The binding site on this target, a DUF4394 domain-containing protein from Alphaproteobacteria, poses a mixed chemical problem. A strand from Thr55 to Phe59 offers backbone hydrogen bonds, while next to it the nonpolar Val50, Leu52 and Ala73 lie among the charged Asp28, Asp31 and Arg74. The binder, an antibody Fv, has to accommodate both surfaces.

Target sequence: MPAQDPFQLYQRGASAPAADAFSITPNDGTDLATAARAIYVGGGGDLAVVTLGGTSITFVSVAAGSVLPCSVARVLATNTTATDIVGLV

Starting design: VH: EVQLVESGGGLVQPGGSLRLSCVASGFTFRLFAMNWVRQAPGKGLEWLSYILGPDIFIYYADSVKGRFTISRDNAKNSMYLQMNSLRAEDTAVYYCVRRRSITISEDYEVDVPSWGQGTLVTVSS VL: DIVMTQSPLSLPVTPGEPASISCRSSQSLELFGFNLLDWYLQKPGQSPQLLIYLASNRDSGVPDRFSGSGSGTDFTLKISRVEAEDVGVYYCMQSYDLLTFGQGTRLEIK

The two are predicted to dock like this:
């Protein structure tokens, strides 16, 4: 396998390093102030989101320490049992 | 059991205004992004607007930006489309659309998008 | 914006013959293994009705002569034997980023 060019990995998207991070408290009525491009889950459980593209997704039994490469506009309280949720920008 | 009922369509003169309503039932309305879609007579389907929050994640097609305003009232399970400066090309059936949901586990479950029956808007002298 | 391109735009078919409709997107519609592409049929004088969701799943009550396939950017709707009731306009719709529709394919009996 040839070595990957590390600059090709620095694109905006789920595969690029995050520029910043913010803590998320799940809320059914409140959107994130800015979209997250990925979600870190520190405490495992279910995670319910609305994507930036408008799809509602519930991820069942997300493992602790997971990073979901998903652009997210809202993390719902309903159906979320995961904890220590962090949005990556 | 999901139901979306549009109302407020009718005949209006060019330059006029009209407000469409969509009343939702059979699901927890505030959890879902909502859309307006239209179809002019003899033409294809056109997405117009999207709303997730009352103040953020609101989008418009270029054809209606600045003239149409989407809003929602979660306490009334309702979405609205305020249409100003109407033109003949705005003549169409207007549909309210709820986005899909997917539950991902060992397998998956899908709740498909839901459409209302539509309400006709006619813009004519 | 994601552009959806259907072909053909007009599809005359002899009853009992197969039909095939292509839909191409300007970018991948894949999200977590799902292709966020649906097919609708609008019969004359009616509202659009869902046929196929997530590229390949038939909606409840849709006959098994309808099938969807494809992934990423290229999708196909097939009708194994066209019947008179299948007349109408077929639309593909992406829901990966907002909603975008193909131009429609008018299926007619010749």
């Amino acid at each position: 396998m040839p070595a990957q060019d590390p600059f090709q990995l620095y694109q905006r998207g789920a595969s690029a390093p995050a520029a910043d991070a913010f803590s998320i408290t799940p809320n059914d009525g409140t959107d994130l102030a800015t979209a997250a491009r990925a979600i870190y889950v520190g405490g495992g459980g279910d995670l319910a989101v609305v994507t930036l593209g408008g799809t509602s997704i519930t991820f069942v039994s997300v493992a602790a320490g997971s990073v979901l490469p998903c652009s997210v506009a809202r993390v719902l309280a309903t159906n979320t049992t995961a904890t220590d949720i962090v949005g990556l920008v | 059991e999901v139901q979306l009922v549009e109302s407020g369509g009718g005949l209006v003169q060019p330059g006029g205004s009209l407000r469409l309503s969509c009343v939702a039932s059979g699901f927890t309305f505030r959890l879902f992004a909502m859309n307006w879609v239209r179809q002019a007579p003899g033409k294809g389907l056109e997405w117009l607007s999207y709303i997730l929050g009352p103040d953020i994640f609101i989008y418009y097609a270029d054809s209606v930006k600045g003239r149409f305003t989407i809003s929602r009232d979660n306490a009334k399970n309702s979405m609205y489309l305020q249409m100003n400066s109407l033109r003949a090309e705005d003549t169409a059936v207007y549909y309210c659309v709820r986005r899909r949901s997917i539950t991902i586990s060992e397998d998956y479950e899908v709740d498909v998008p839901s459409w209302g029956q539509g309400t006709l808007v006619t813009v004519s002298s | 914006d994601i552009v959806m391109t259907q072909s053909p735009l007009s599809l005359p078919v002899t009853p009992g013959e197969p039909a095939s409709i292509s839909c191409r997107s300007s970018q991948s519609l894949e999200l977590f293994g799902f292709n966020l592409l649906d097919w609708y049929l609008q019969k004359p004088g009616q509202s659009p009705q869902l046929l196929i969701y997530l590229a390949s799943n038939r909606d409840s009550g849709v006959p098994d002569r309808f099938s969807g396939s494809g992934s990423g950017t290229d999708f196909t709707l097939k009708i194994s034997r066209v019947e008179a009731e299948d007349v109408g306009v077929y639309y593909c719709m992406q829901s990966y980023d907002l909603l975008t529709f193909g131009q429609g394919t008018r299926l007619e009996i010749k």

All structures and binding outcomes here are computed, and none has been measured. Numbering runs sequentially along each chain, without an antibody scheme. Binder residues are marked VH or VL, and unmarked residues belong to the target.

The first design combines VH L52I and VH I104V. VH Leu52 packs against Asp31, Val50 and Arg74, while VH Ile104 lies on Ile57 and Phe59. By the model's reckoning, the variant is a weaker binder than the starting design. VH Ile52 trades side-chain packing on Asp31 and Arg74 for Leu52 and Ala73, and VH Val104 keeps its backbone bonds but no longer reaches Ile57. Either change in fit could be responsible.

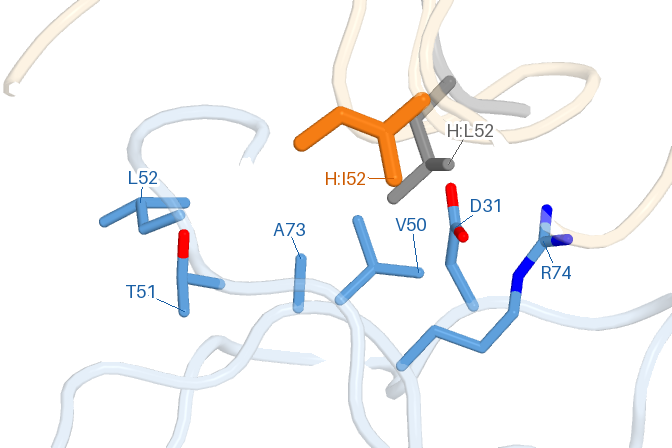
VH L52I is shown near Asp31, Val50, Leu52, Ala73 and Arg74, with the old side chain gray, the new one orange and target residues blue. Each close-up shows one of several predicted models, with close polar atoms joined by dashes; some don't hold up in repeat predictions, and the text doesn't count them.

VL S95R and VL L98F come next. VL Ser95 grazes Gly53 and Thr55, and VL Leu98 forms a backbone hydrogen bond with Gly53. Predicted engagement with the target fades sharply, and the model cannot place the binder reliably. Both replacements are larger, so crowding around Gly53 is plausible.

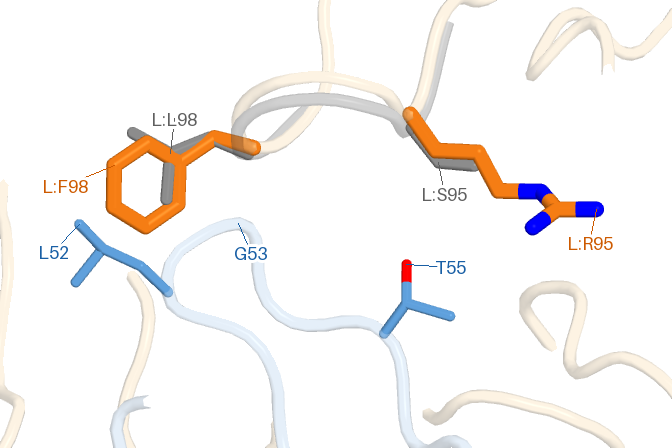
VL L98F and VL S95R are overlaid on the earlier pose beside Leu52, Gly53 and Thr55.

The next pair is VH R100Q and VL Y96L. VH Arg100 rests on Thr55 and pairs its backbone with Ser56, while VL Tyr96 only brushes Gly53. As a result of these mutations, predicted affinity is gained, and this becomes the best design so far. VH Gln100 keeps the old contacts and adds a hydrogen bond to Thr55, whereas VL Leu96 stays peripheral. A neutral amide probably suits the threonine hydroxyl, though the pairing leaves the credit uncertain.

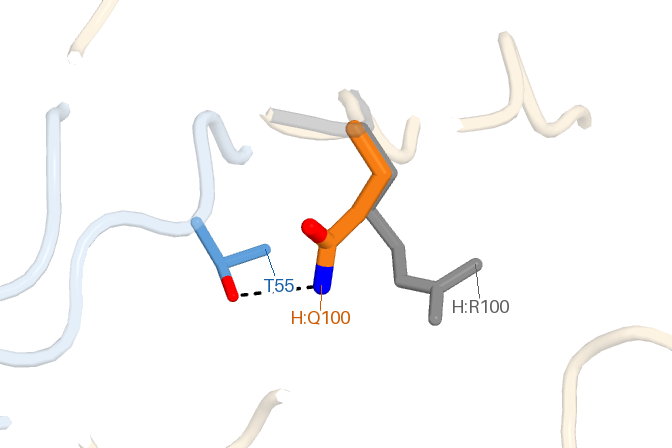
VH R100Q is shown beside Thr55.

VH L52G and VH R99K are tried together. VH Leu52 now covers Asp31, Val50, Ala73 and Arg74, and VH Arg99 packs on Gly54 and hydrogen-bonds to the Gly53 backbone. When these mutations enter the best design so far, predicted binding is greatly weakened, and no dependable pose emerges. Glycine removes the whole leucine side chain and may leave a cavity, although the lysine could also contribute.

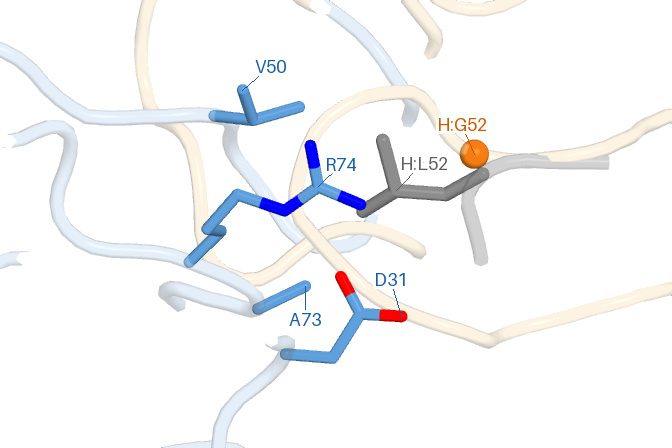
VH L52G is overlaid on the earlier pose near Asp31, Val50, Ala73 and Arg74.

VH T103Q changes a threonine that sits against Thr58. By the model's reckoning, this variant is a far weaker binder than the best design so far, and its placement is uncertain. Threonine's branched side chain favors an extended backbone, so glutamine may loosen the stretch of CDR-H3 that pairs with the target strand.

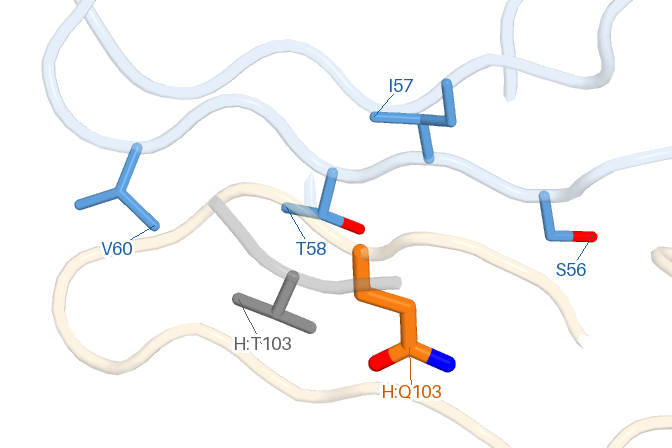
VH T103Q is overlaid on the earlier pose alongside Ser56, Ile57, Thr58 and Val60.

VH L52F puts an aromatic ring in place of the leucine touching Asp31, Val50, Ala73 and Arg74. The variant's engagement likely fades a great deal. VH Phe52 reaches Leu76 but leaves Asp31 and Ala73, and the backbone bond from VH Arg30 to Arg74 disappears. The ring seems too bulky to sit here without displacing its neighbors.

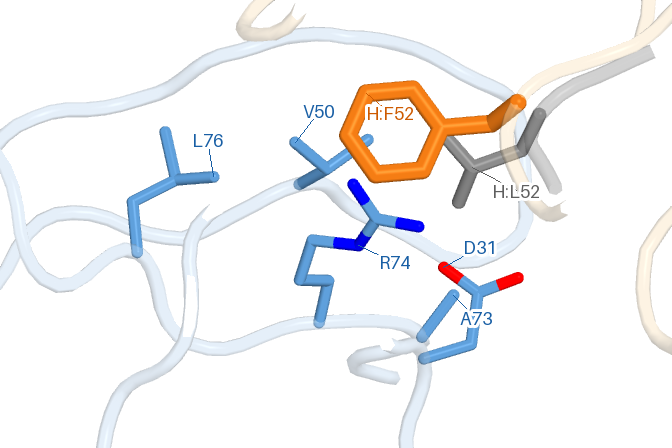
VH L52F is shown among Asp31, Val50, Ala73, Arg74 and Leu76.

Another design joins VH S101T to VL D97S. VH Ser101 packs against Ser56, and VL Asp97 hardly meets Gly53. With these mutations, much predicted affinity is lost. Both new residues make the same contacts as the old ones, so the contacts do not explain the drop.

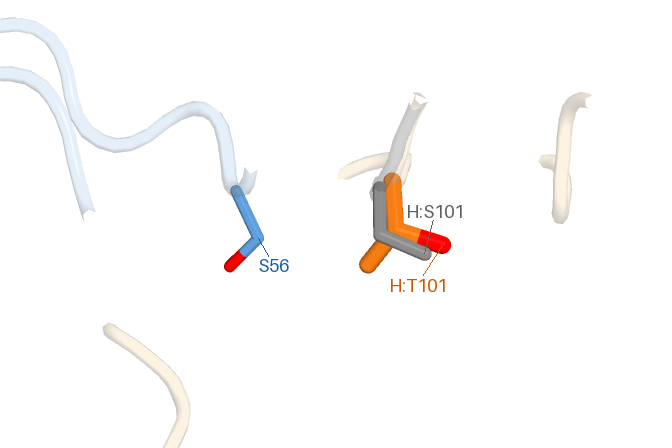
VH S101T is shown beside Ser56.

VH R99N is paired with VL D59F. VH Arg99 touches Gly54 and bonds to the Gly53 backbone, while VL Asp59 has no consistent contact with the target. When both are introduced, predicted binding improves, making this the best design so far. VH Asn99 stays on Gly54 without the Gly53 bond, VL Phe59 remains off the interface, and VL Leu31 regains an earlier contact with Ile57. A compact neutral residue may fit the glycine turn better, but an indirect VL effect is also possible.

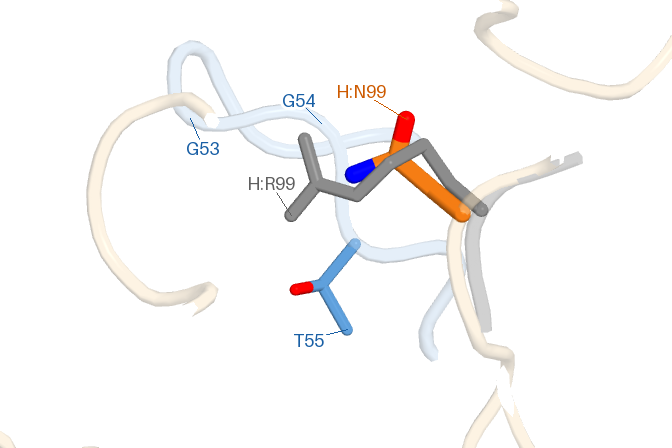
VH R99N is shown near Gly53, Gly54 and Thr55.

VH R30K and VH L52R follow. VH Arg30 forms a salt bridge with Asp28 and a backbone bond to Arg74, and VH Leu52 packs on Asp31, Val50 and Arg74. The model rates this variant a much weaker binder than the best design so far. VH Lys30 loses stable contact, and VH Gly53 loses its bond to Asp31. VH Arg52 gains a salt bridge to Asp31 but sits close to Arg74, where repulsion may offset it.

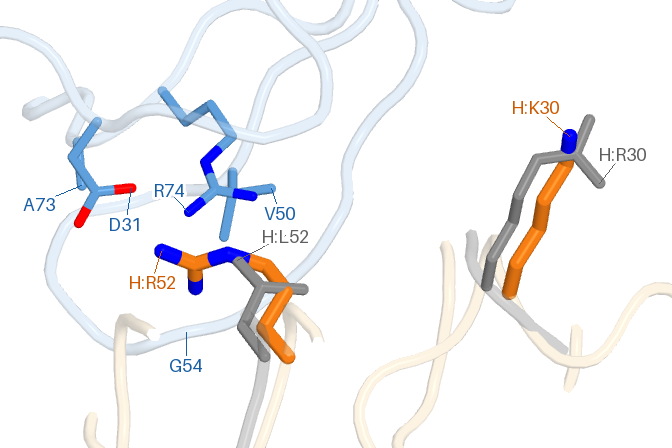
VH L52R and VH R30K are shown with the old binder overlaid on the new pose, with Asp31, Val50 and Arg74 drawn.

Next are VH I102Y and VL L96W. VH Ile102 packs on Thr55 and pairs its backbone with Ser56 and Thr58, while VL Leu96 skims Gly53. Engagement with the target likely fades. Both aromatics keep those contacts and add none, leaving the cause unclear.

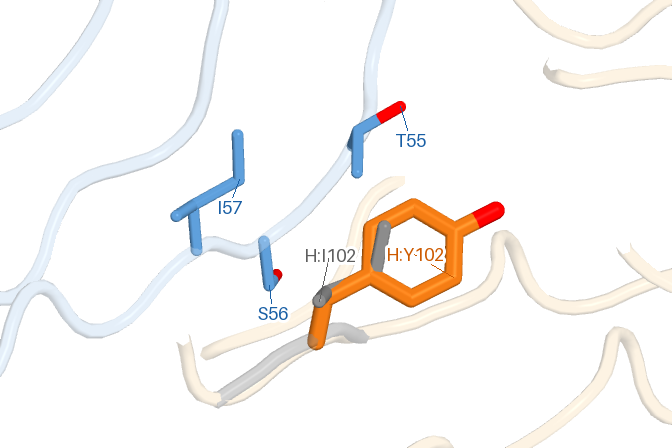
VH I102Y is shown beside Thr55, Ser56 and Ile57.

VH F57L comes with VH T103V. VH Phe57 spans Asp31, Ala35, Leu52 and Ala73, and VH Thr103 rests on Thr58. As a result of the pair, predicted affinity falls steeply. VH Leu57 scarcely reaches the patch that the ring covered, while VH Val103 still packs on Thr58. Lost ring packing is the likelier cause, though the missing threonine hydroxyl may matter too.

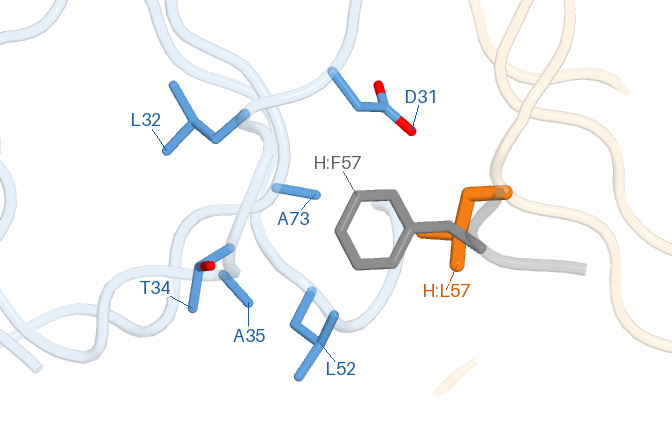
VH F57L is shown near Asp31, Ala35, Leu52 and Ala73.

VH F32Y adds a hydroxyl to a ring that just grazes Ser56. Introduced into the best design so far, it leaves predicted binding essentially unchanged, and it is not kept. VH Tyr32 is equally marginal, so its hydroxyl apparently finds no useful partner.

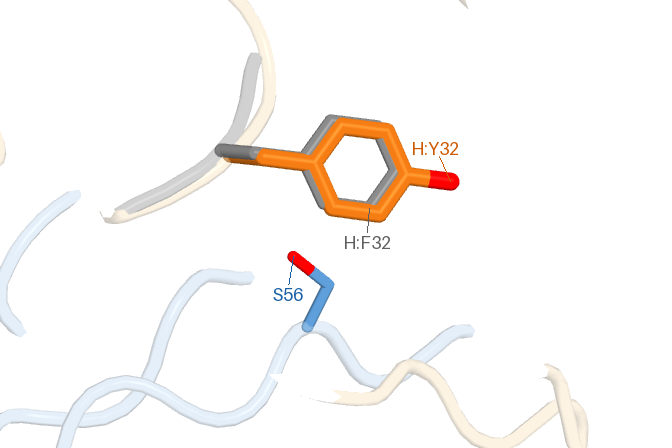
VH F32Y is shown beside Ser56.

VH R30E reverses the charge of the arginine that bridges to Asp28 and bonds through its backbone to Arg74. By the model's reckoning, the variant is a stronger binder, and it becomes the best design so far. VH Glu30 keeps the backbone bond but places a negative charge near Asp28. The contacts do not account for the gain, though the salt bridge appears dispensable.

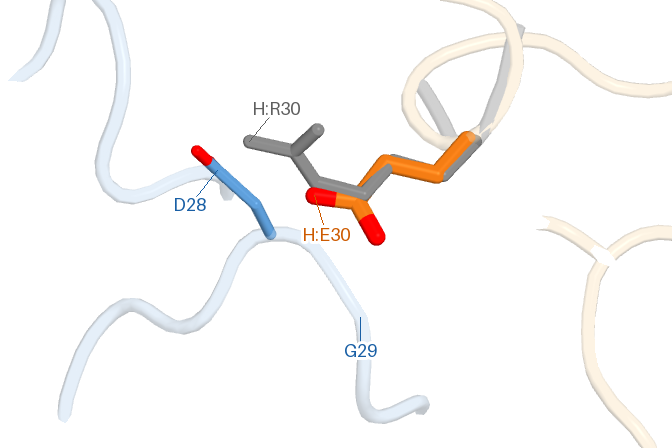
VH R30E is shown near Asp28 and Gly29.

VL L96Y restores the original tyrosine where leucine lightly touches Gly53. Engagement likely remains steady, and the leucine is retained. VL Tyr96 again only brushes Gly53. This indifference suggests that VH R100Q drove the earlier paired gain, although the background has since changed.

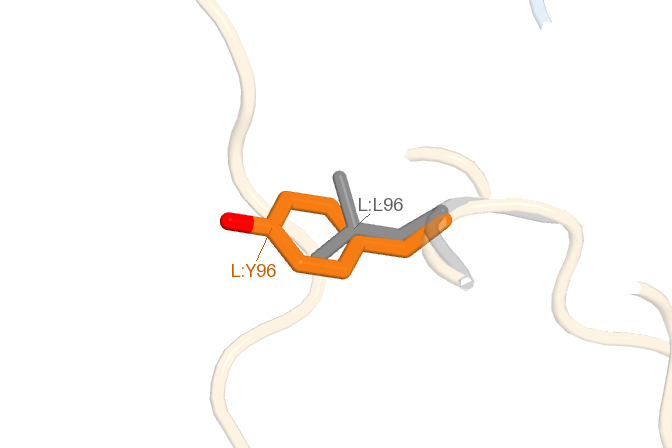
VL L96Y is shown with no target residue close enough to be drawn.

VH L52K and VH F57R replace the leucine on Asp31, Val50 and Arg74 and the ring on Asp31, Ala35, Leu52 and Ala73. With these mutations, a large share of predicted affinity is lost. VH Arg57 forms a salt bridge with Asp31 but abandons the nonpolar patch, and VH Lys52 packs only on Val50. The backbone bonds from VH Glu30 and VH Gly53 also vanish. An ion pair seems a poor substitute for this packing.

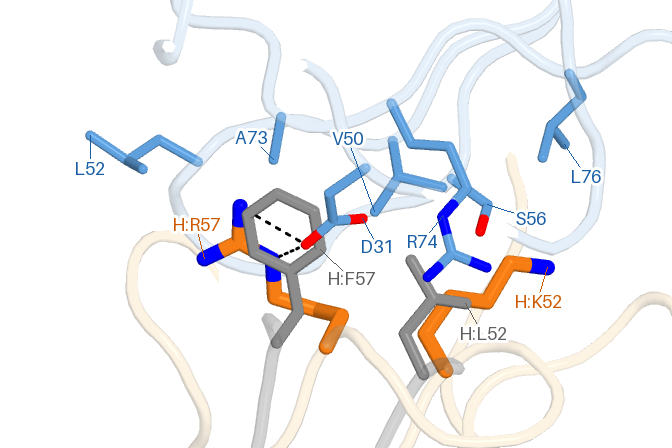
VH F57R and VH L52K are shown with the old binder overlaid on the new pose, near Asp31, Val50, Leu52, Ala73 and Arg74.

The best design overall carries VH R30E, R99N and R100Q with VL Y96L and D59F. It is predicted to bind far better than the start, with a confidently modelled interface.

Final design: VH: EVQLVESGGGLVQPGGSLRLSCVASGFTFELFAMNWVRQAPGKGLEWLSYILGPDIFIYYADSVKGRFTISRDNAKNSMYLQMNSLRAEDTAVYYCVRNQSITISEDYEVDVPSWGQGTLVTVSS VL: DIVMTQSPLSLPVTPGEPASISCRSSQSLELFGFNLLDWYLQKPGQSPQLLIYLASNRFSGVPDRFSGSGSGTDFTLKISRVEAEDVGVYYCMQSLDLLTFGQGTRLEIK

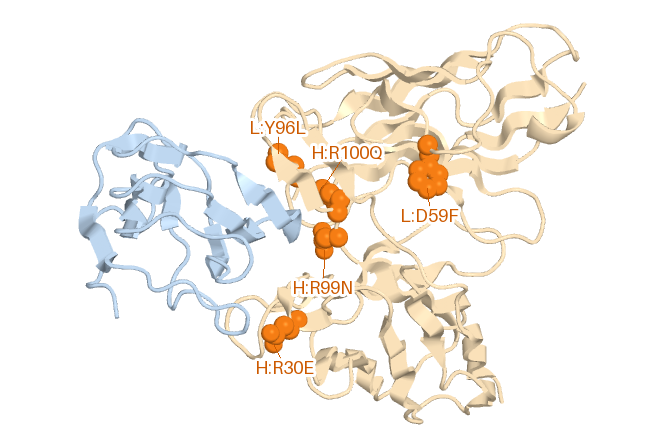
The whole final complex is shown with the target pale blue, the binder pale orange and side chains that differ from the start as orange spheres.

The predictions favor a binder that pairs the backbone of VH 100, 102 and 104 with Ser56, Thr58 and Val60. Along that stretch they favor neutral Asn99 and Gln100 in VH, facing Gly54 and Thr55, and retention of VH Ser101, Ile102, Thr103 and Ile104, though only Thr103 of these four is tested alone. The patch around Val50, Leu52 and Ala73 appears to want leucine at VH 52 and an aromatic ring at VH 57. Glutamate is preferred to arginine at VH 30, while VH 32 accepts Phe or Tyr and VL 96 accepts Leu or Tyr. The predictions argue against resizing VH Leu52, enlarging VL 95 and 98 together, or giving up nonpolar packing for a salt bridge to Asp31.